# Redesigning a minibinder for an NlpC/P60 protein

The target was an NlpC/P60 domain-containing protein from a Verrucomicrobiota bacterium.

Target sequence: MSGKTARLRFGKAAAPKNAPLAIKRAIWAANQLRHKRYRYGGGHKSFDDRGYDCSGTISYVLGAAGLISSPMSSTEFRNYGDRGLGRWITIYAREGHTFAVIAGLRLDTTPYDRYTGKWAPRWQTIYRPPRGFDARHPIGL

Starting binder: MTPFEQVAEAANAALRIIWAYVDEGVNDPRELRRLRRLIRRLKRLRRRHGRQLDDGLALVIEFAEAFAARQ

Backbone model:
Amino acid sequence: MSGKTARLRFGKAAAPKNAPLAIKRAIWAANQLRHKRYRYGGGHKSFDDRGYDCSGTISYVLGAAGLISSPMSSTEFRNYGDRGLGRWITIYAREGHTFAVIAGLRLDTTPYDRYTGKWAPRWQTIYRPPRGFDARHPIGL
Amino acid sequence: MTPFEQVAEAANAALRIIWAYVDEGVNDPRELRRLRRLIRRLKRLRRRHGRQLDDGLALVIEFAEAFAARQ
Repeated sequence: MSGKTARLRFGKAAAPKNAPLAIKRAIWAANQLRHKRYRYGGGHKSFDDRGYDCSGTISYVLGAAGLISSPMSSTEFRNYGDRGLGRWITIYAREGHTFAVIAGLRLDTTPYDRYTGKWAPRWQTIYRPPRGFDARHPIGL
Repeated sequence: MTPFEQVAEAANAALRIIWAYVDEGVNDPRELRRLRRLIRRLKRLRRRHGRQLDDGLALVIEFAEAFAARQ
């Protein structure tokens, strides 16, 4: 699956060459968030913001990819698109939190080590089981 | 202020205190007491306004409580 897996270097992901344009745009948008921090309510008044919460992050990325027209909450993502794992992107949503896996890389605002206290929209490489999350994906992706 | 704005203000204020501890090495009992007051306010706001404001709120409260308990 090397052809479907993004490569992560210095906090930026390089999209696979064979990824659909929407997926490349999603990855590029997520890279633009690498200097942003978590902000409750961030990303919901508009896609462009100083900081982002969980659903604001996913909304920013999907908006940039042309896959949604306005920001969505984590609750709304539970019914987004088609049920199940996507080929390129899966949105994991539950009441109160959402994150995505895009080309094999997790995009999430909460750190693996919950005791750091430092939250930000970042690519993460440590596997974390998505227990309790609904899996959704954009139609055809 | 709307309920959303009240929650956002309190949540982001709590996170700024935590970041000061984590990033800047702050160890200030007054700020810790303020953090605990903000957590209490967030819990009240969550109870009052419920699920419509819970897009991340429960998780912020959980992290803030765990952080405060470790100080």

Every structure and binding outcome here was computed, and none was measured.

## 1. Position 11

A to F at position 11 was predicted to bind far worse. The alanine, in helix 1, had rested against target Y40. With phenylalanine, the binder could not be placed reliably, perhaps because the ring lacked room. The starting design remained the parent.

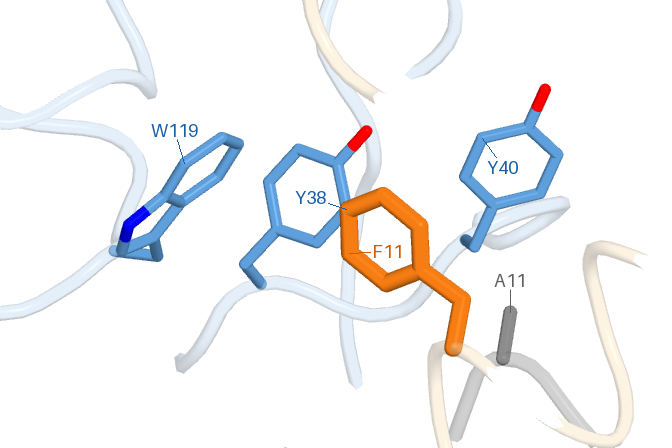
A to F at position 11 with target Y38, Y40 and W119 (old side chain gray, new orange, target blue). Throughout, dashed lines are the polar contacts of just the one model drawn; a bond that most other predictions lack is treated as absent in the text.

## 2. Positions 7, 18 and 59

With V to A at position 7, I to T at 18 and L to F at 59, binding was expected to suffer. Shortening residue 7 nearly removed its contact with target Y40, while residue 18 had no stable contact either way. Binder F59 kept target H97 and W119 and added T110, but several hydrogen bonds elsewhere disappeared. No single substitution could be blamed, and none was kept.

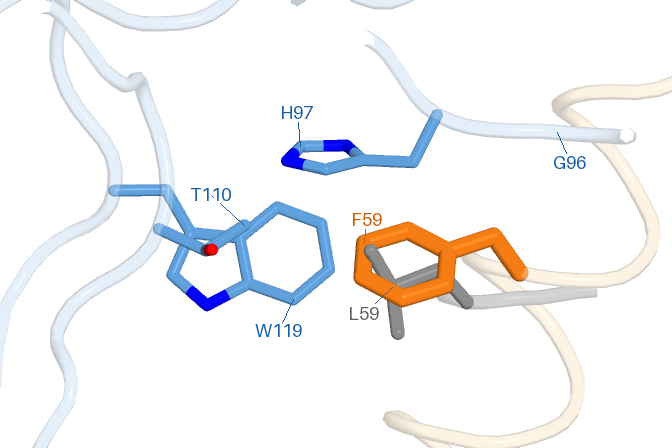
L to F at position 59 with target G96, H97, T110 and W119.

## 3. Positions 19, 63 and 70

Set against the parent, W to R at position 19, F to I at 63 and R to E at 70 gave far inferior predicted binding. Binder W19 had lain against target R37 and Y38, F63 against R114 and W119, and R70 against Y115. No credible complex emerged, possibly because two aromatic surfaces went at once. The parent stayed.

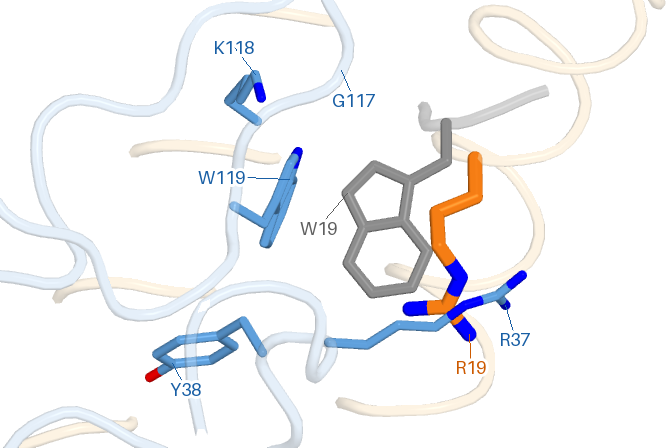
W to R at position 19 with target R37, Y38 and G117.

## 4. Positions 4, 11 and 60

For F to Q at position 4, A to F at 11 and V to L at 60, computed binding was tighter. Binder F11 reached target Y38, Y40 and W119, where alanine had met only Y40. Binder Q4 merely grazed Y40, and L60 kept W119 but gave up Y38.

A phenyl ring suits such an aromatic patch. Since it had fared badly alone, its companions may have helped it fit. This design became the parent.

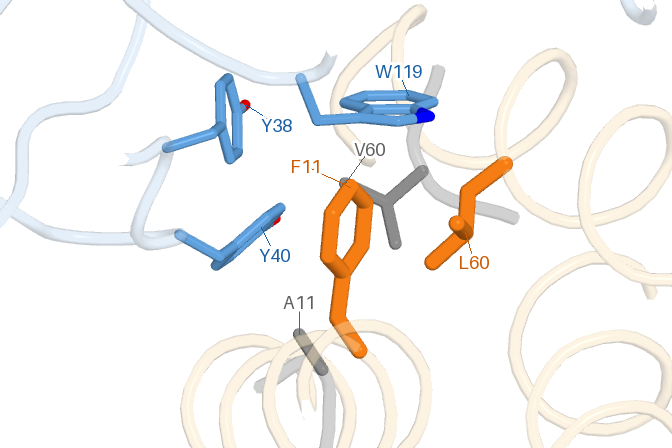
A to F at position 11 and V to L at 60 with target Y38, Y40 and W119.

## 5. Positions 56, 59 and 63

A design with G to Q at position 56, L to D at 59 and F to I at 63 fell far below the parent in the predictions and was dropped. Binder L59 and F63 had both covered target P111 and W119, with G56 just brushing G96 and W119. The new complex was too uncertain to interpret, though aspartate would plausibly be a poor partner for those largely nonpolar rings.

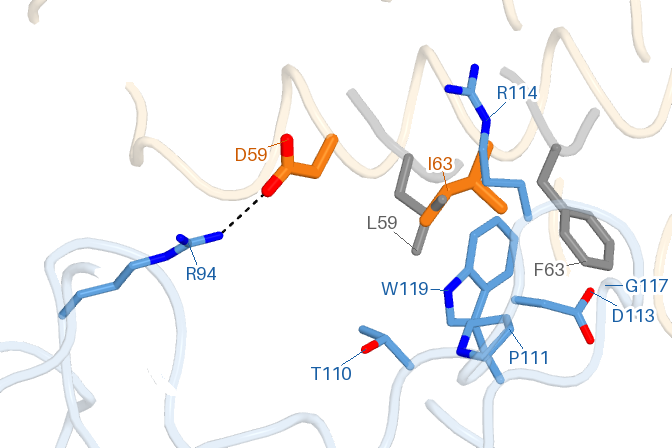
F to I at position 63 and L to D at 59 with target P111, D113, R114 and W119.

## 6. Position 12

N to Q at position 12 left predicted binding about unchanged. Both amides hydrogen-bonded to the backbone of target Y40, and the longer glutamine also reached that of Y38. Gains may have been offset by losses, since binder F11 and L59 slipped off target W119. The parent kept asparagine.

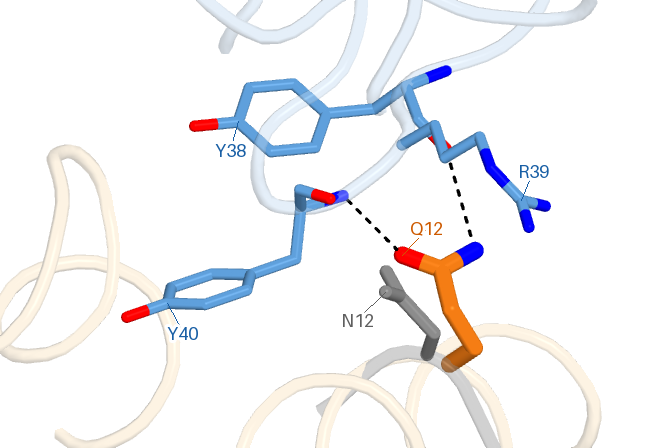
N to Q at position 12 with target Y38, R39 and Y40.

## 7. Position 52

For Q to E at position 52, the prediction was no real difference. Neither side chain at this loop position touched the target consistently, so the added charge apparently had little to act on. It was not carried forward.

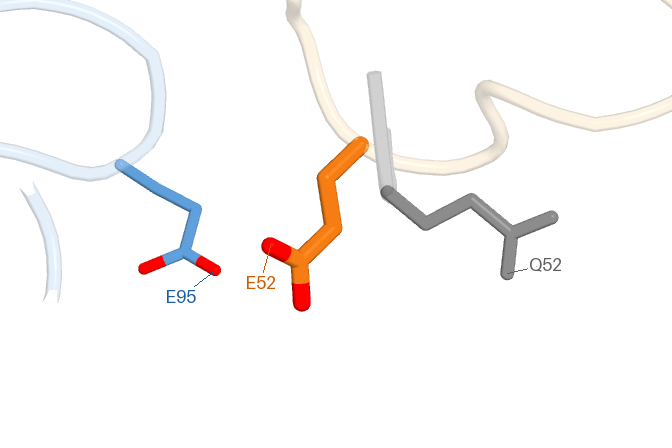
Q to E at position 52 with target E95, the old binder overlaid on the new pose.

## 8. Position 11

With F to A at position 11, binding was expected to be greatly impaired. Alanine retained target Y40 but lost Y38 and W119, and binder L15 also left W119. This reversal isolated the ring's value: alongside Q4 and L60 it mattered greatly, although the starting design had not tolerated it. F11 stayed.

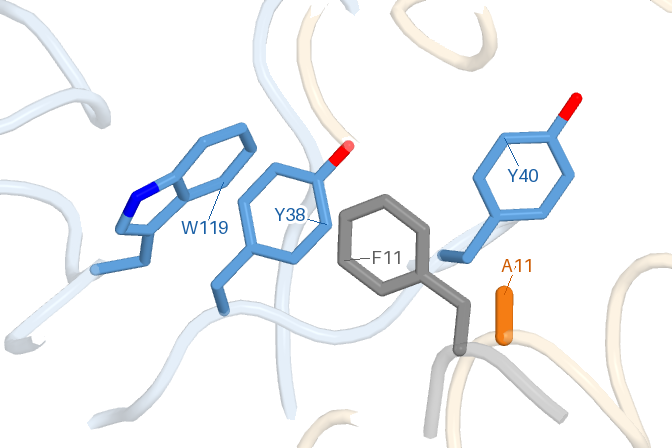
F to A at position 11 with target Y38, Y40 and W119.

## 9. Position 22

Compared with the parent, V to E at position 22 gave superior predicted binding and was adopted. Neither residue made a lasting target contact. Over in helix 3, binder E62 gained a salt bridge to target R114. That may have helped, but the contacts did not explain how a helix 1 substitution produced it.

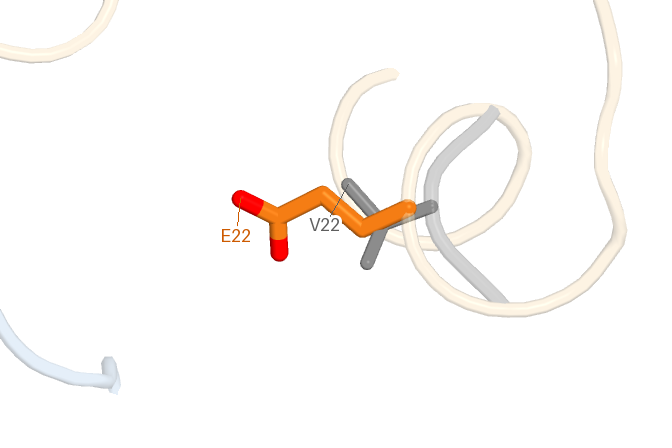
V to E at position 22, with no target residue near enough to draw.

## 10. Position 8

For A to E at position 8, computed binding was far weaker. Alanine had sat against target Y40, whereas glutamate found no stable partner. The binder shifted, losing the salt bridge from its E62 to target R114. A long, charged side chain probably did not fit beside the tyrosine, and A8 was retained.

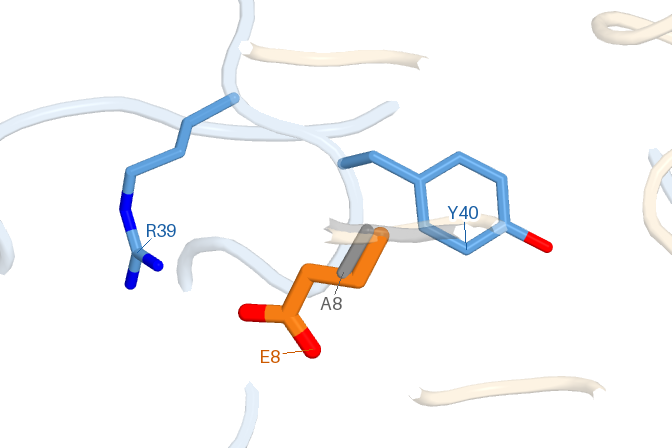
A to E at position 8 with target R39 and Y40.

## 11. Positions 56, 60 and 63

G to E at position 56, L to N at 60 and F to I at 63 together underperformed the parent by a wide predicted margin, with no dependable binding arrangement. All three original residues had been at or near target W119. Crowding at the glycine site or loss of nonpolar cover could have been responsible. The set was discarded.

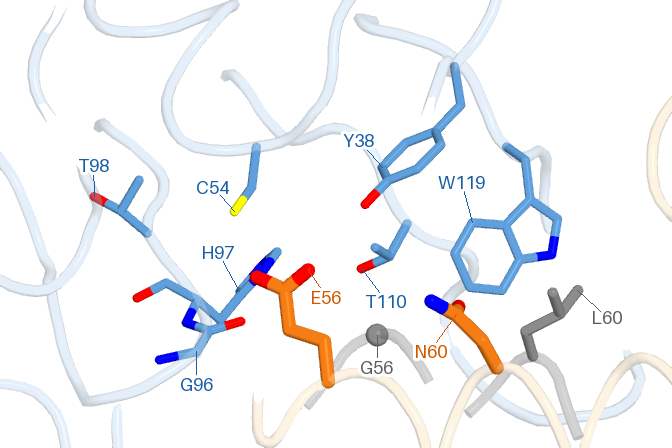
G to E at position 56 and L to N at 60, overlaid on the parent's pose, with target G96, H97 and W119.

## 12. Position 70

R to L at position 70 sharply weakened predicted binding and was rejected. Arginine had only skimmed target R114 and Y115, and leucine made no persistent contact. So small a direct loss hardly explained the result, although the salt bridge between binder E62 and target R114 also vanished.

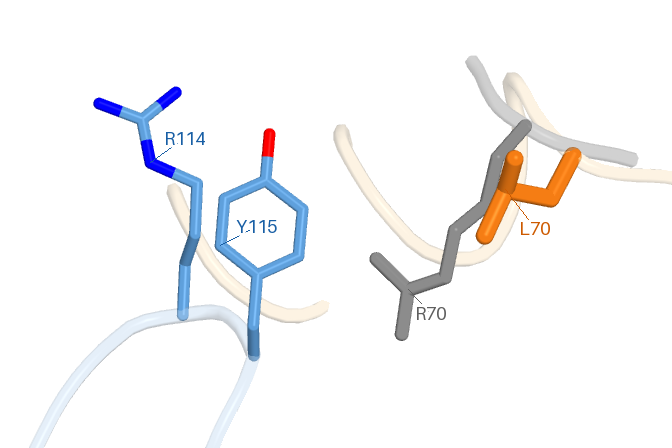
R to L at position 70 with target R114 and Y115.

## 13. Position 63

F to I at position 63, on its own, was predicted to be far worse. Isoleucine still met target P111 and W119 but lost R114, as well as the neighboring salt bridge from binder E62. A flat ring can lie along an arginine in a way that a branched aliphatic group probably could not reproduce. This may also have contributed to designs 3, 5 and 11. F63 stayed.

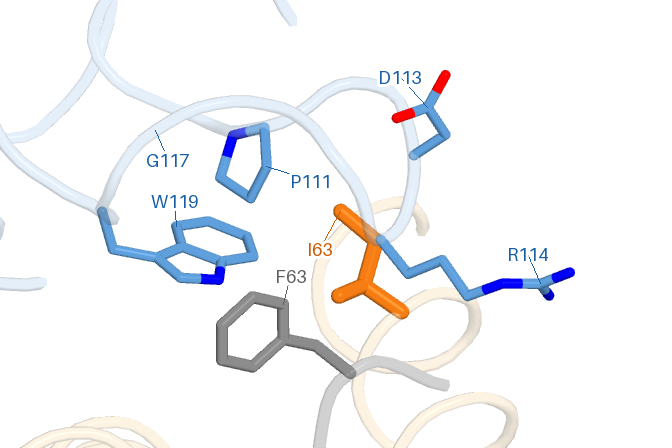
F to I at position 63 with target P111, R114 and W119.

## 14. Position 53

With L to R at position 53, binding was expected to strengthen. The loop leucine had scarcely reached target Y40, while arginine settled against target E95. A long, positive side chain plausibly suited that acidic neighbor, although no salt bridge was seen. This became the parent.

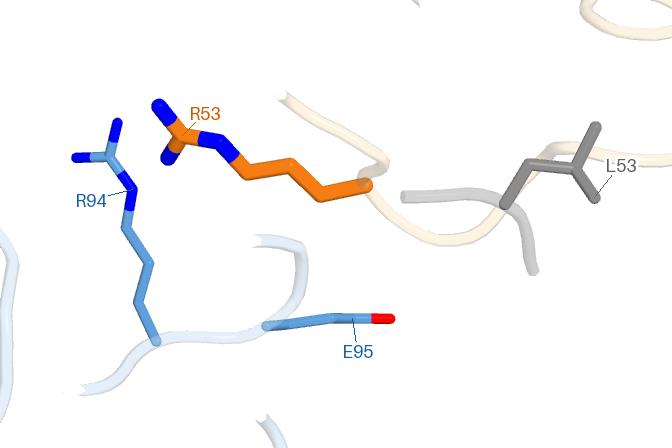
L to R at position 53 with target R94 and E95, the old binder overlaid on the new pose.

## 15. Position 59

Against that parent, L to R at position 59 showed inferior modelled binding. Leucine had contacted target P111, D113 and W119. Arginine kept W119 and added T110, but brought its charge close to target R94 and R128. Repulsion was a likely cost, and leucine was kept.

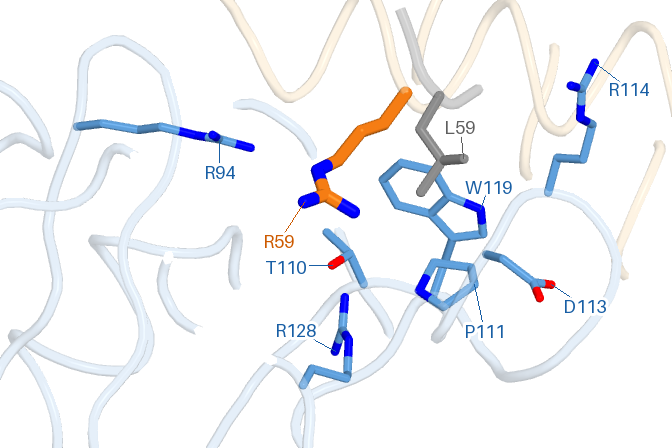
L to R at position 59 with target R94, T110, W119 and R128.

## 16. Positions 11, 53 and 59

For F to L at position 11, R to W at 53 and L to Q at 59, computed binding was weaker. Binder L11 reached only Y40 of the target's aromatic trio, W53 lost target E95, and Q59 traded target P111 and D113 for R114. Any of these could have mattered, and the parent stood.

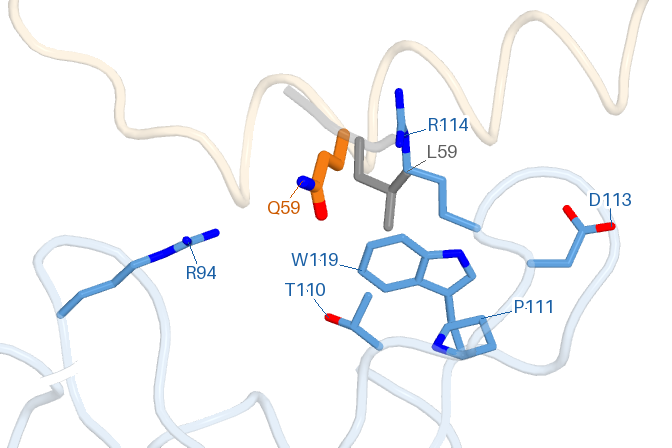
L to Q at position 59 with target P111, D113, R114 and W119.

## What this target wants

Design 14 was the best overall, with far better predicted binding than the start. It carried F to Q at position 4, A to F at 11, V to E at 22, L to R at 53 and V to L at 60.

Final binder: MTPQEQVAEAFNAALRIIWAYEDEGVNDPRELRRLRRLIRRLKRLRRRHGRQRDDGLALLIEFAEAFAARQ

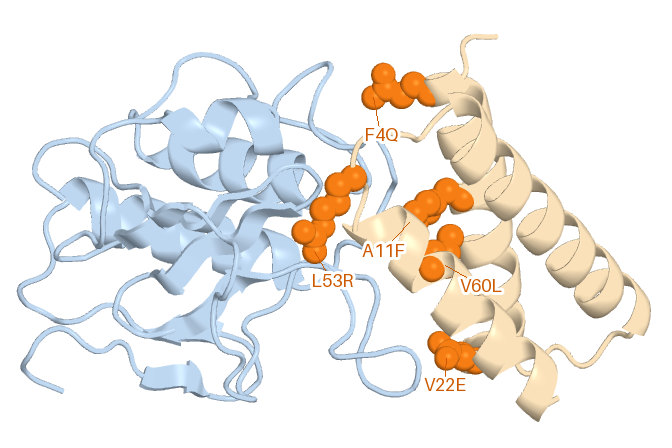
The final complex, with the target pale blue, the binder pale orange and side chains changed from the start as orange spheres.

The predictions favored nonpolar cover for target Y38, Y40 and W119. In binder helix 1, that meant V7, a small A8, L15 and an aromatic F11, whose benefit appeared in the company of Q4 and L60. Either amide at position 12 could hydrogen-bond to the target backbone, while W19 and D23 met target R37.

In helix 3, they favored leucines at 59 and 60 against target W119, and a ring at 63 spanning P111, R114 and W119. Binder charges suited particular spots: R53 beside target E95, D55 paired with R94, and E62 near R114. Binder E22 and R70 were also preferred, despite little or no direct contact.

The choices to avoid, by these predictions, were glutamate at binder position 8, alanine at 11 once Q4 and L60 were present, isoleucine at 63, leucine at 70, and a positive charge at 59 near the target's arginines.